Client: A loop tryptophan stands out in this site on an MmcQ/YjbR family DNA-binding protein. How does my nanobody meet it?

The target is: MTVDDIRSIALKCPHATEDVKWGNDLCFCIAEKMFCVTTLEGEAKTSLKVPDDKFEELCQRPGFIPAPYMARNKWVLIDNSAKLSGKELEGLIKKSYELVKAKLPKKLQEKLK

The starting nanobody is: DVQLVESGGGLVQPGGSLRLSCAASGFTDNIAIMSWFRQAPGKEREFIGAIFWDGDKTYYADSEKGRFTISRDNSKNTLYLQMNSLRPEDTAVYYCAADEWPGDASGSGYDYWGQGTLVTVSS

The predicted pose of the binder on its target:
């Protein structure tokens, strides 16, 4: 997976925005909340939120680890050693988006459909 | 809900030091990051820096010159700002903020804010 792969998927999410934040990471946001972040240097390392009941299972896969500093919030980090299809990557990014959006105030969620 | 209460502000002479505290209480399970901001009279709120809840990793504003240090005490859910070599332009209300993961650490997208504590640097 490449930064361009991540970017193309994340920006398809309705109302998603991108910016370089947090040192030198490319951040994808909905309503100013991150749902996907990837490094701009070296190997692409991508962090995203996963469902609580999938977290442990995903972290047992090669190339998936609990995201540093974010594991208590059920974020995983995916590196280039991970074996996943572009379709699976798309599913993970879109699911992260939905999970983050679902935590927004309901009034705001309606505006972001 | 999370409640944040800042303390430790006051009057200090130029060149002096001050340590601010921010006590977090309530349902902190979803907090991943805590941050310090300040707002001088008539100015926009300015990001100082942030620290992760589960570690000692910090981010500082690009404009930060190394006079301020952010730390926290896990056992007391307390965020600190150590300010050294204070200058009159550091006079501001200082706020702490907390969130799971704001898209812009320097923005106003944090869910939780304290009431602020006033720091005045004056001879």
């Amino acid at each position: 997976m490449t930064v361009d792969d991540i970017r193309s998927i994340a920006l398809k999410c309705p109302h998603a925005t991108e910016d370089v934040k947090w040192g030198n990471d490319l951040c994808f946001c909905i309503a100013e909340k991150m749902f996907c972040v990837t490094t701009l240097e070296g190997e692409a390392k991508t962090s995203l939120k996963v469902p609580d009941d999938k977290f442990e299972e995903l972290c047992q896969r090669p190339g998936f680890i609990p995201a540093p500093y974010m594991a208590r919030n059920k974020w995983v980090l995916i590196d280039n050693s991970a074996k996943l299809s572009g379709k699976e990557l798309e599913g993970l990014i879109k699911k992260s988006y939905e999970l983050v959006k679902a935590k927004l105030p309901k009034k705001l969620q309606e505006k972001l459909k | 809900d999370v409640q944040l209460v800042e303390s430790g502000g006051g009057l200090v002479q130029p060149g002096g030091s001050l340590r601010l505290s921010c006590a977090a209480s309530g349902f902190t399970d979803n907090i991943a990051i805590m941050s310090w901001f300040r707002q001088a009279p008539g100015k926009e709120r300015e990001f100082i820096g942030a620290i992760f809840w589960d570690g000692d990793k910090t981010y500082y504003a690009d404009s930060e010159k190394g006079r301020f240090t952010i730390s926290r005490d896990n056992s007391k859910n307390t965020l600190y700002l150590q300010m050294n070599s204070l200058r009159p332009e550091d006079t501001a209300v200082y706020y702490c903020a907390a969130d799971e993961w704001p898209g812009d650490a320097s923005g106003s997208g944090y869910d939780y804010w304290g009431q602020g504590t006033l720091v005045t640097v004056s001879s």

Consultant: That is target Trp22, numbering each chain sequentially rather than by an antibody scheme. All three binding loops touch it. CDR1 also hydrogen-bonds to target Arg72 and Asn73, CDR2 rests against target Tyr69, and acidic CDR3 residues pair with target lysines. Every structure here, and every gain, loss or lack of effect, is a computational estimate rather than a measurement.

Client: What about p.Glu100Arg/p.Pro102Phe/p.Ser108Asn in the binder?

Consultant: Glu100 pairs with target Lys49 and Lys103, Pro102 contacts target Trp22, and Ser108 grazes target Glu32. The variant ranks worse, with no reliable pose. Arginine may repel the lysines, but the changes cannot be separated.

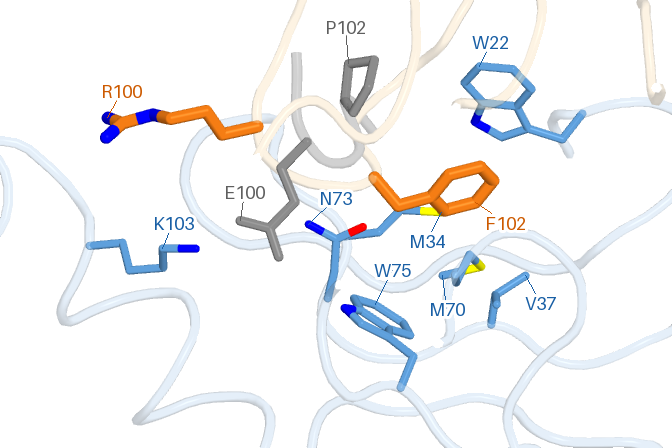
Changes p.Glu100Arg/p.Pro102Phe overlaid on the starting pose, with old side chains gray, new ones orange, and target residues including Trp22 and Lys103 blue. Dashes in these pictures mark polar contacts in a single prediction; the text goes by what most predictions agree on, which may be fewer bonds.

Client: And p.Ile33Leu/p.Phe52Val?

Consultant: Binder Ile33 lies against target Trp22, and Phe52 against target Tyr69. By the model, binding is less likely. The pose is uncertain, though valine plausibly covers less of the tyrosine ring.

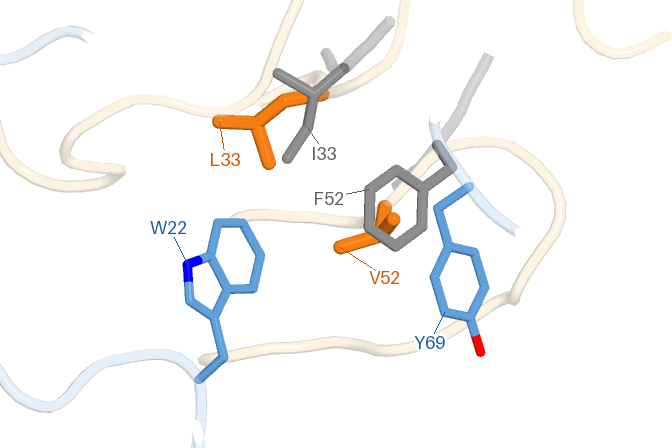
Changes p.Ile33Leu/p.Phe52Val beside target Trp22 and Tyr69.

Client: How does p.Tyr59Gly fare?

Consultant: Tyr59 leans on target Trp22. This change ranks worse and leaves no dependable structure. Glycine removes the whole side chain, so that aromatic contact probably matters.

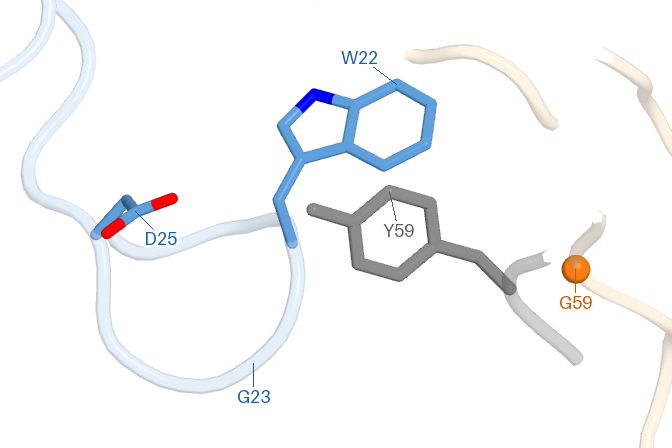
Change p.Tyr59Gly near target Trp22, Gly23 and Asp25.

Client: What of p.Ala32Gln/p.Phe52Leu?

Consultant: Ala32 brushes target Tyr69 and Asn73, while Phe52 rests on that tyrosine. The pair ranks worse. With no trustworthy pose, crowding by glutamine and loss of the ring are both guesses.

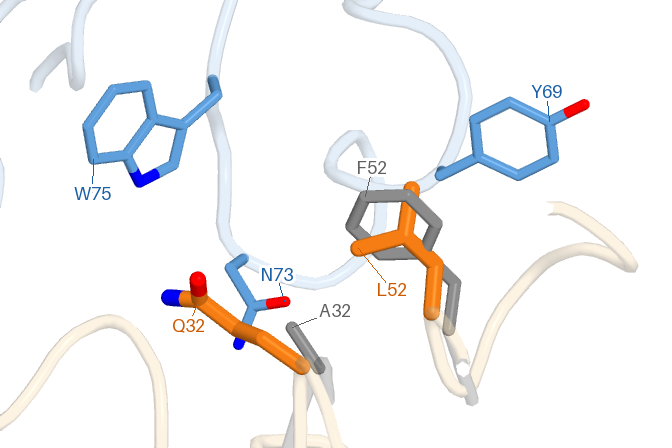
Changes p.Ala32Gln/p.Phe52Leu overlaid on the starting pose, by target Tyr69, Asn73 and Trp75.

Client: And p.Asp99Asn?

Consultant: Asp99 forms a salt bridge with target Lys33. The model finds this variant less likely to bind and cannot place it firmly. Asparagine is similar in size but neutral, which suggests the charge counts.

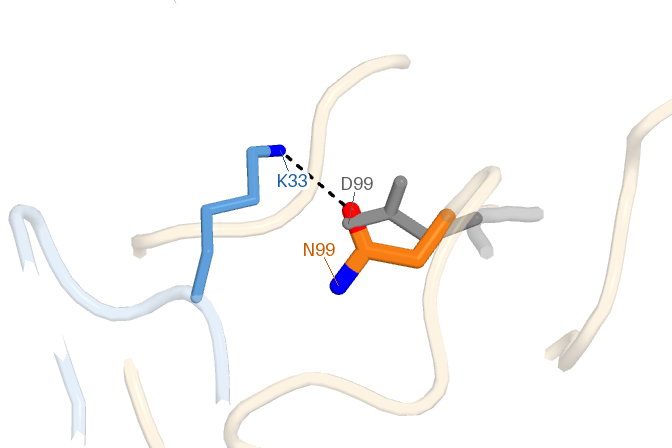
Change p.Asp99Asn beside target Lys33.

Client: What happens with p.Phe52Ser/p.Ala105Ser?

Consultant: Phe52 and Ala105 touch target Tyr69 and Trp22 respectively. The result ranks worse, its contacts unresolved. Small polar serines are probably poor partners for those rings.

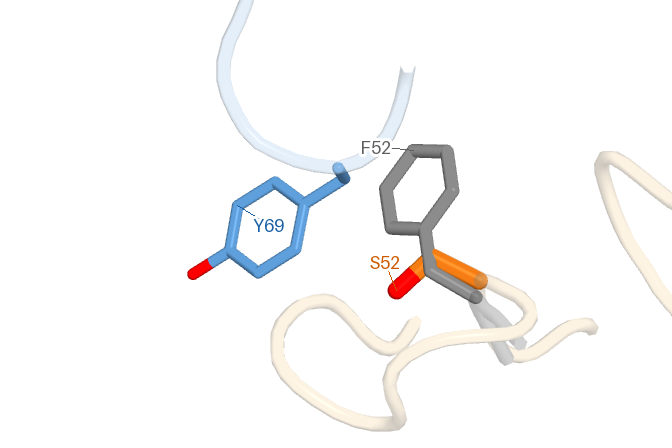
Change p.Phe52Ser overlaid on the starting pose, beside target Tyr69.

Client: How about p.Ala32Asp/p.Trp101Gly?

Consultant: Ala32 has only glancing contacts, but Trp101 sits among target Trp22, Met34, Met70 and Trp75, bonding backbone to backbone with that Met34. Binding is predicted to be less likely. No clear pose emerges; emptying this hydrophobic pocket could be responsible, as could the added charge.

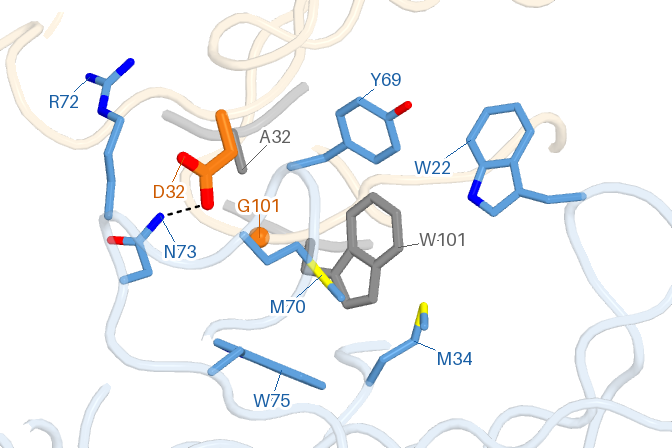
Changes p.Ala32Asp/p.Trp101Gly with target Trp22, Met34, Tyr69, Met70 and Trp75.

Client: And p.Asp54Glu/p.Trp101Gln/p.Gly103Leu?

Consultant: Asp54 pairs with target Arg72, Trp101 fills the pocket, and Gly103 shares a backbone hydrogen bond with target Glu32. This variant ranks better and becomes the current lead.

CDR3 shifts, so Pro102 takes over the pocket and the backbone bond to target Met34. Gln101 meets target Val100 and Leu103 lies against target Lys33, although Glu100 loses target Lys49. In CDR2, the longer Glu54 reaches the backbone of target Ala71 and Arg72, and Phe52 gains target Met70. The rearranged loop may fit better, but this comparison credits no single change.

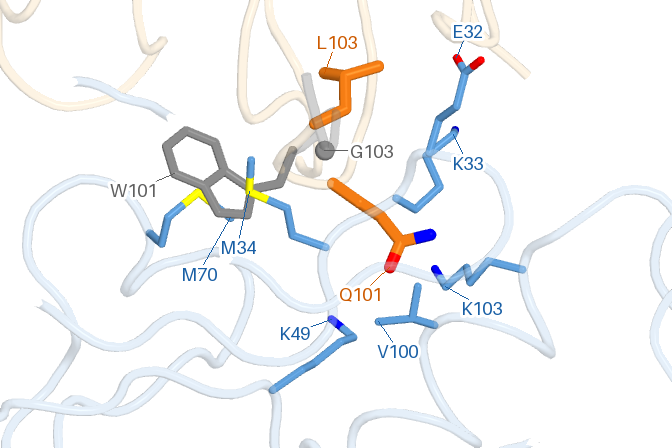
Changes p.Trp101Gln/p.Gly103Leu with target Lys33, Met34 and Val100.

Client: From that lead, what does p.Trp53Tyr/p.Asp99Glu do?

Consultant: Trp53 rests on target Arg72, and Asp99 still pairs with target Lys33. It ranks far worse, without a credible pose. Both changes preserve chemical class, so size or reach may matter at one or both positions.

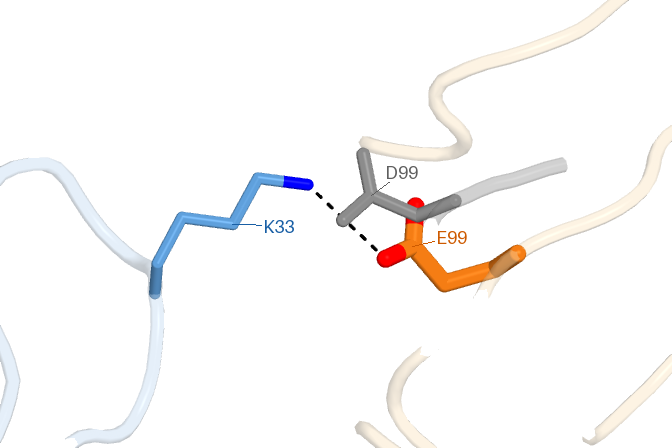
Change p.Asp99Glu beside target Lys33.

Client: And p.Leu103Trp?

Consultant: Binder Leu103 lies along target Lys33. The model makes binding far less likely and offers no settled arrangement. Tryptophan may be too bulky here.

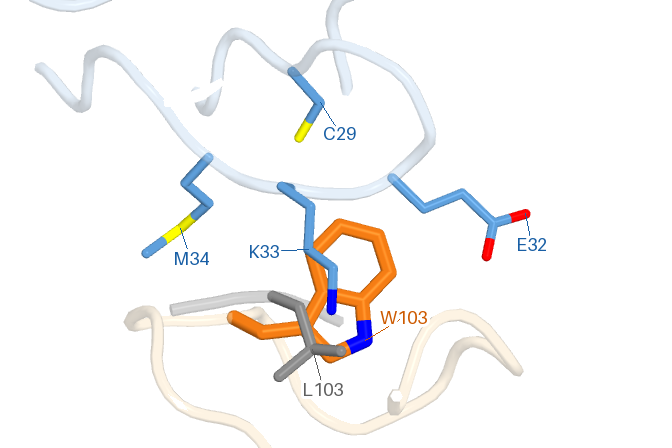
Change p.Leu103Trp near target Cys29, Glu32, Lys33 and Met34.

Client: What about p.Pro102Leu?

Consultant: Pro102 occupies the pocket of target Trp22, Met34, Met70 and Trp75. Leucine ranks better and is carried forward. It keeps those partners and the backbone bond, while Gln101 gains a hydrogen bond to the backbone of target Val100. Some packing is lost, between Glu54 and target Arg72 and between Asp99 and target Lys33. Leucine probably fills the pocket more fully or frees the backbone from proline's constraint.

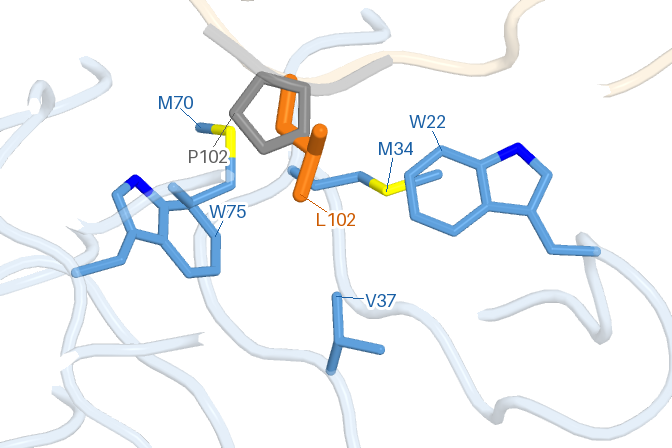
Change p.Pro102Leu among target Trp22, Met34, Val37, Met70 and Trp75.

Client: How does p.Ala32Ser/p.Gly109Ser compare?

Consultant: Ala32 now touches target Met70, and the Gly109 backbone bonds to target Lys33. The variant is more likely to bind, by the model, and becomes the current lead. Both contacts persist, Ser109 adds packing against target Glu32, and the Glu100 backbone bonds to target Asn73. Those additions may explain the gain, though neither serine is isolated.

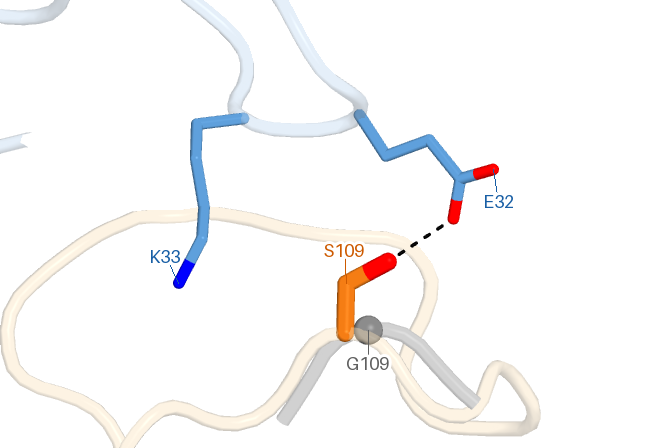
Change p.Gly109Ser beside target Glu32 and Lys33.

Client: And p.Ser32Phe/p.Glu54Ile/p.Asp104Leu?

Consultant: Ser32 touches target Met70, Glu54 bonds to the backbone of target Ala71 and Arg72, and Asp104 pairs with target Lys21. This ranks far worse, and its placement is unreliable. Hydrophobic side chains cannot make those polar bonds, and phenylalanine may crowd its neighbors.

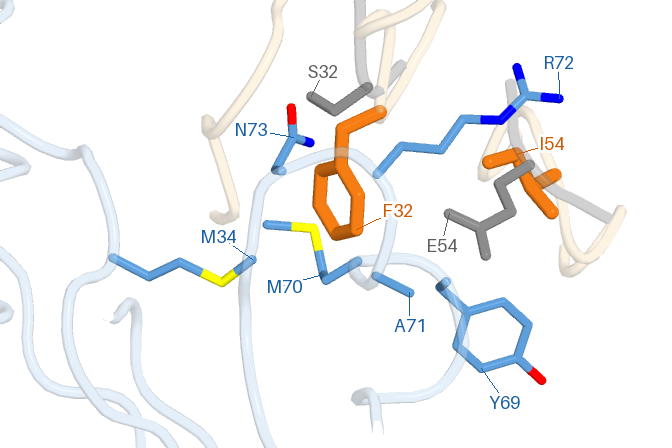
Changes p.Ser32Phe/p.Glu54Ile near target Tyr69, Met70, Ala71 and Arg72.

Client: What of p.Glu54Asp/p.Gln101Trp/p.Leu102Pro?

Consultant: Glu54 holds the target loop at Ala71, Gln101 contacts target Lys33, Val100 and Lys103, and Leu102 fills the pocket. Restoring these starting residues makes predicted binding far less likely. No pose is dependable, but tryptophan and proline might compete for the pocket, and aspartate has less reach.

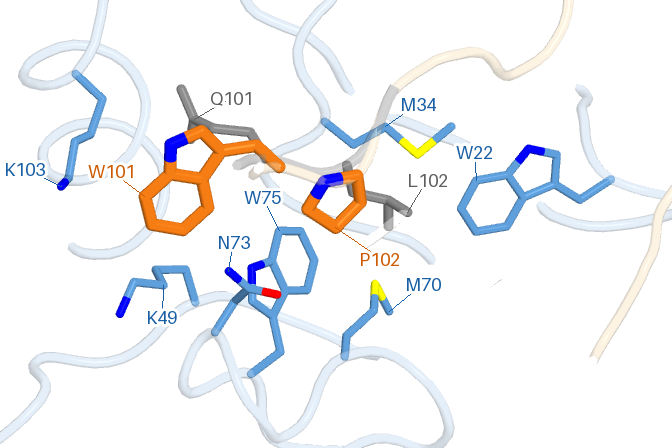
Changes p.Gln101Trp/p.Leu102Pro with target Trp22, Met34, Met70 and Trp75.

Client: And p.Leu103Gly alone?

Consultant: Leu103 still rests on target Lys33. Glycine ranks far worse. It only skims the target, and although Ala105 regains target Trp22, Leu102 loses target Trp75 and hydrogen bonds to target Arg72 and Asn73 drop away. Leu103 therefore seems to help seat its neighbor in the pocket.

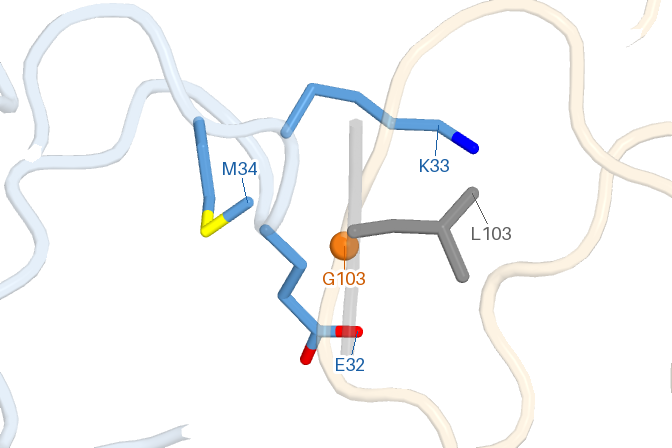
Change p.Leu103Gly beside target Glu32, Lys33 and Met34.

Client: How about p.Ser32Ala/p.Glu54Gly?

Consultant: Ser32 meets target Met70, while Glu54 engages target Tyr69, Ala71 and Arg72. The variant ranks worse. Alanine keeps the methionine contact, but Gly54 hardly reaches the target, Phe52 loses target Met70, and Glu100 loses its bond to target Asn73. Removing the glutamate's hydrogen bonds is a plausible cause, though alanine may contribute.

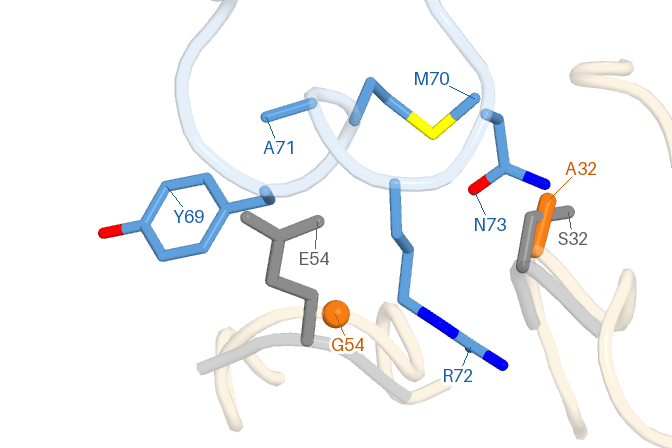
Changes p.Ser32Ala/p.Glu54Gly along target Tyr69 through Asn73.

Client: And p.Ser32Ala/p.Leu103Gly?

Consultant: The old residues touch target Met70 and Lys33 respectively. By the model, this pair is far less likely to bind. Ala32 retains its contact, Gly103 makes only glancing ones, and Leu102 again loses target Trp75. This resembles p.Leu103Gly alone, so that change probably accounts for much of the drop.

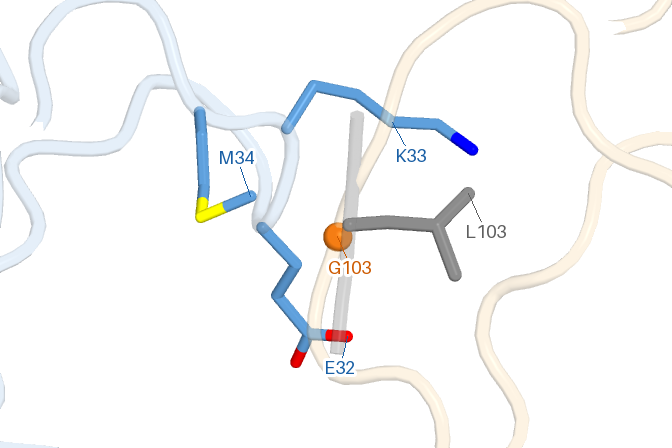
Change p.Leu103Gly with target Glu32, Lys33 and Met34.

Client: What does p.Gln101Phe/p.Leu102Thr/p.Asp111Ala do?

Consultant: Gln101 lies against the target helix at Val100 and Lys103, Leu102 holds the pocket, and Asp111 pairs with target Lys33. The variant ranks far worse. Phe101 takes the pocket and the backbone bond to target Met34, Thr102 bonds to the backbone of target Glu32, and Ala111 has no stable partner. Glu54 also loses contacts. Filling the pocket from position 101 apparently cannot offset these losses, though their separate costs are unknown.

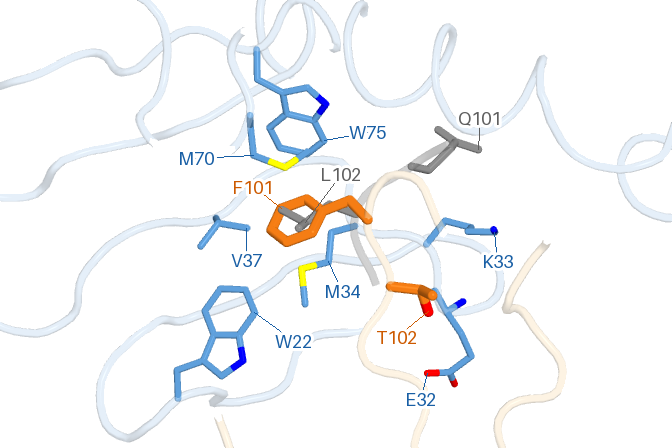
Changes p.Gln101Phe/p.Leu102Thr among target Trp22, Glu32, Met34, Met70 and Trp75.

Client: And p.Ile31His/p.Asp104Met/p.Asp111Tyr?

Consultant: The Ile31 backbone bonds to target Arg72, and the aspartates pair with target Lys21 and Lys33. This ranks far worse, with no convincing pose. Losing the acidic partners of those lysines is a likely reason, but histidine's effect is unknown.

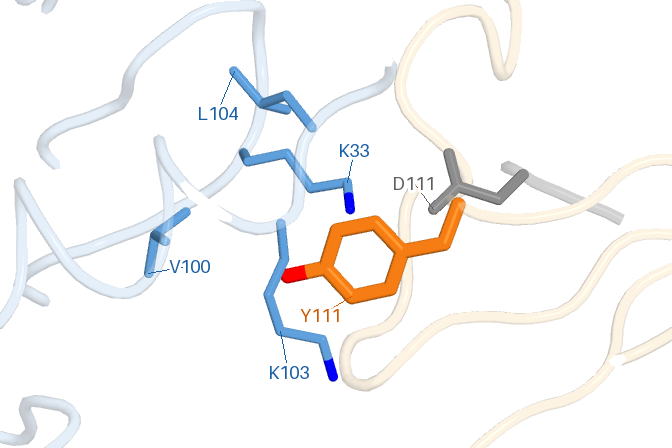
Change p.Asp111Tyr near target Lys33, Val100, Lys103 and Leu104.

Client: Which design comes out best overall?

Consultant: The one carrying p.Ala32Ser/p.Asp54Glu/p.Trp101Gln/p.Pro102Leu/p.Gly103Leu/p.Gly109Ser. It ranks far better than the start, and its interface is predicted with confidence.

Its sequence is: DVQLVESGGGLVQPGGSLRLSCAASGFTDNISIMSWFRQAPGKEREFIGAIFWEGDKTYYADSEKGRFTISRDNSKNTLYLQMNSLRPEDTAVYYCAADEQLLDASGSSYDYWGQGTLVTVSS

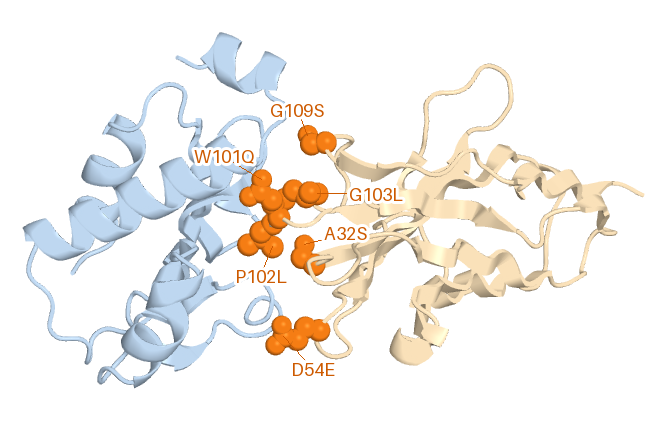
The whole final complex, with the target pale blue, the binder pale orange, and side chains that differ from the start as orange spheres.

Client: So what does this target want from a binder?

Consultant: The predictions favor leucine at binder position 102, tucked against target Met34, Met70 and Trp75 and anchored by a backbone bond. On either side, they favor polar Gln101 against the target helix and medium-sized, hydrophobic Leu103 along target Lys33. Aspartates at 99 and 111 pair with that lysine, and one at 104 with target Lys21.

Outside CDR3, they favor Glu54 reaching the backbone of target Ala71 and Arg72, with aromatic rings at 52 and 59 facing target Tyr69 and Trp22. The backbone of binder residues 28 to 31 holds target Arg72 and Asn73. Small serines at 32 and 109 are supported as a pair.

Single changes argue against glycine or tryptophan at binder position 103, glycine at 59, and asparagine at 99. Combined changes warn, less specifically, against shrinking Phe52, putting bulk at 32, returning an aromatic ring to 101, or replacing the acids that face the target's lysines.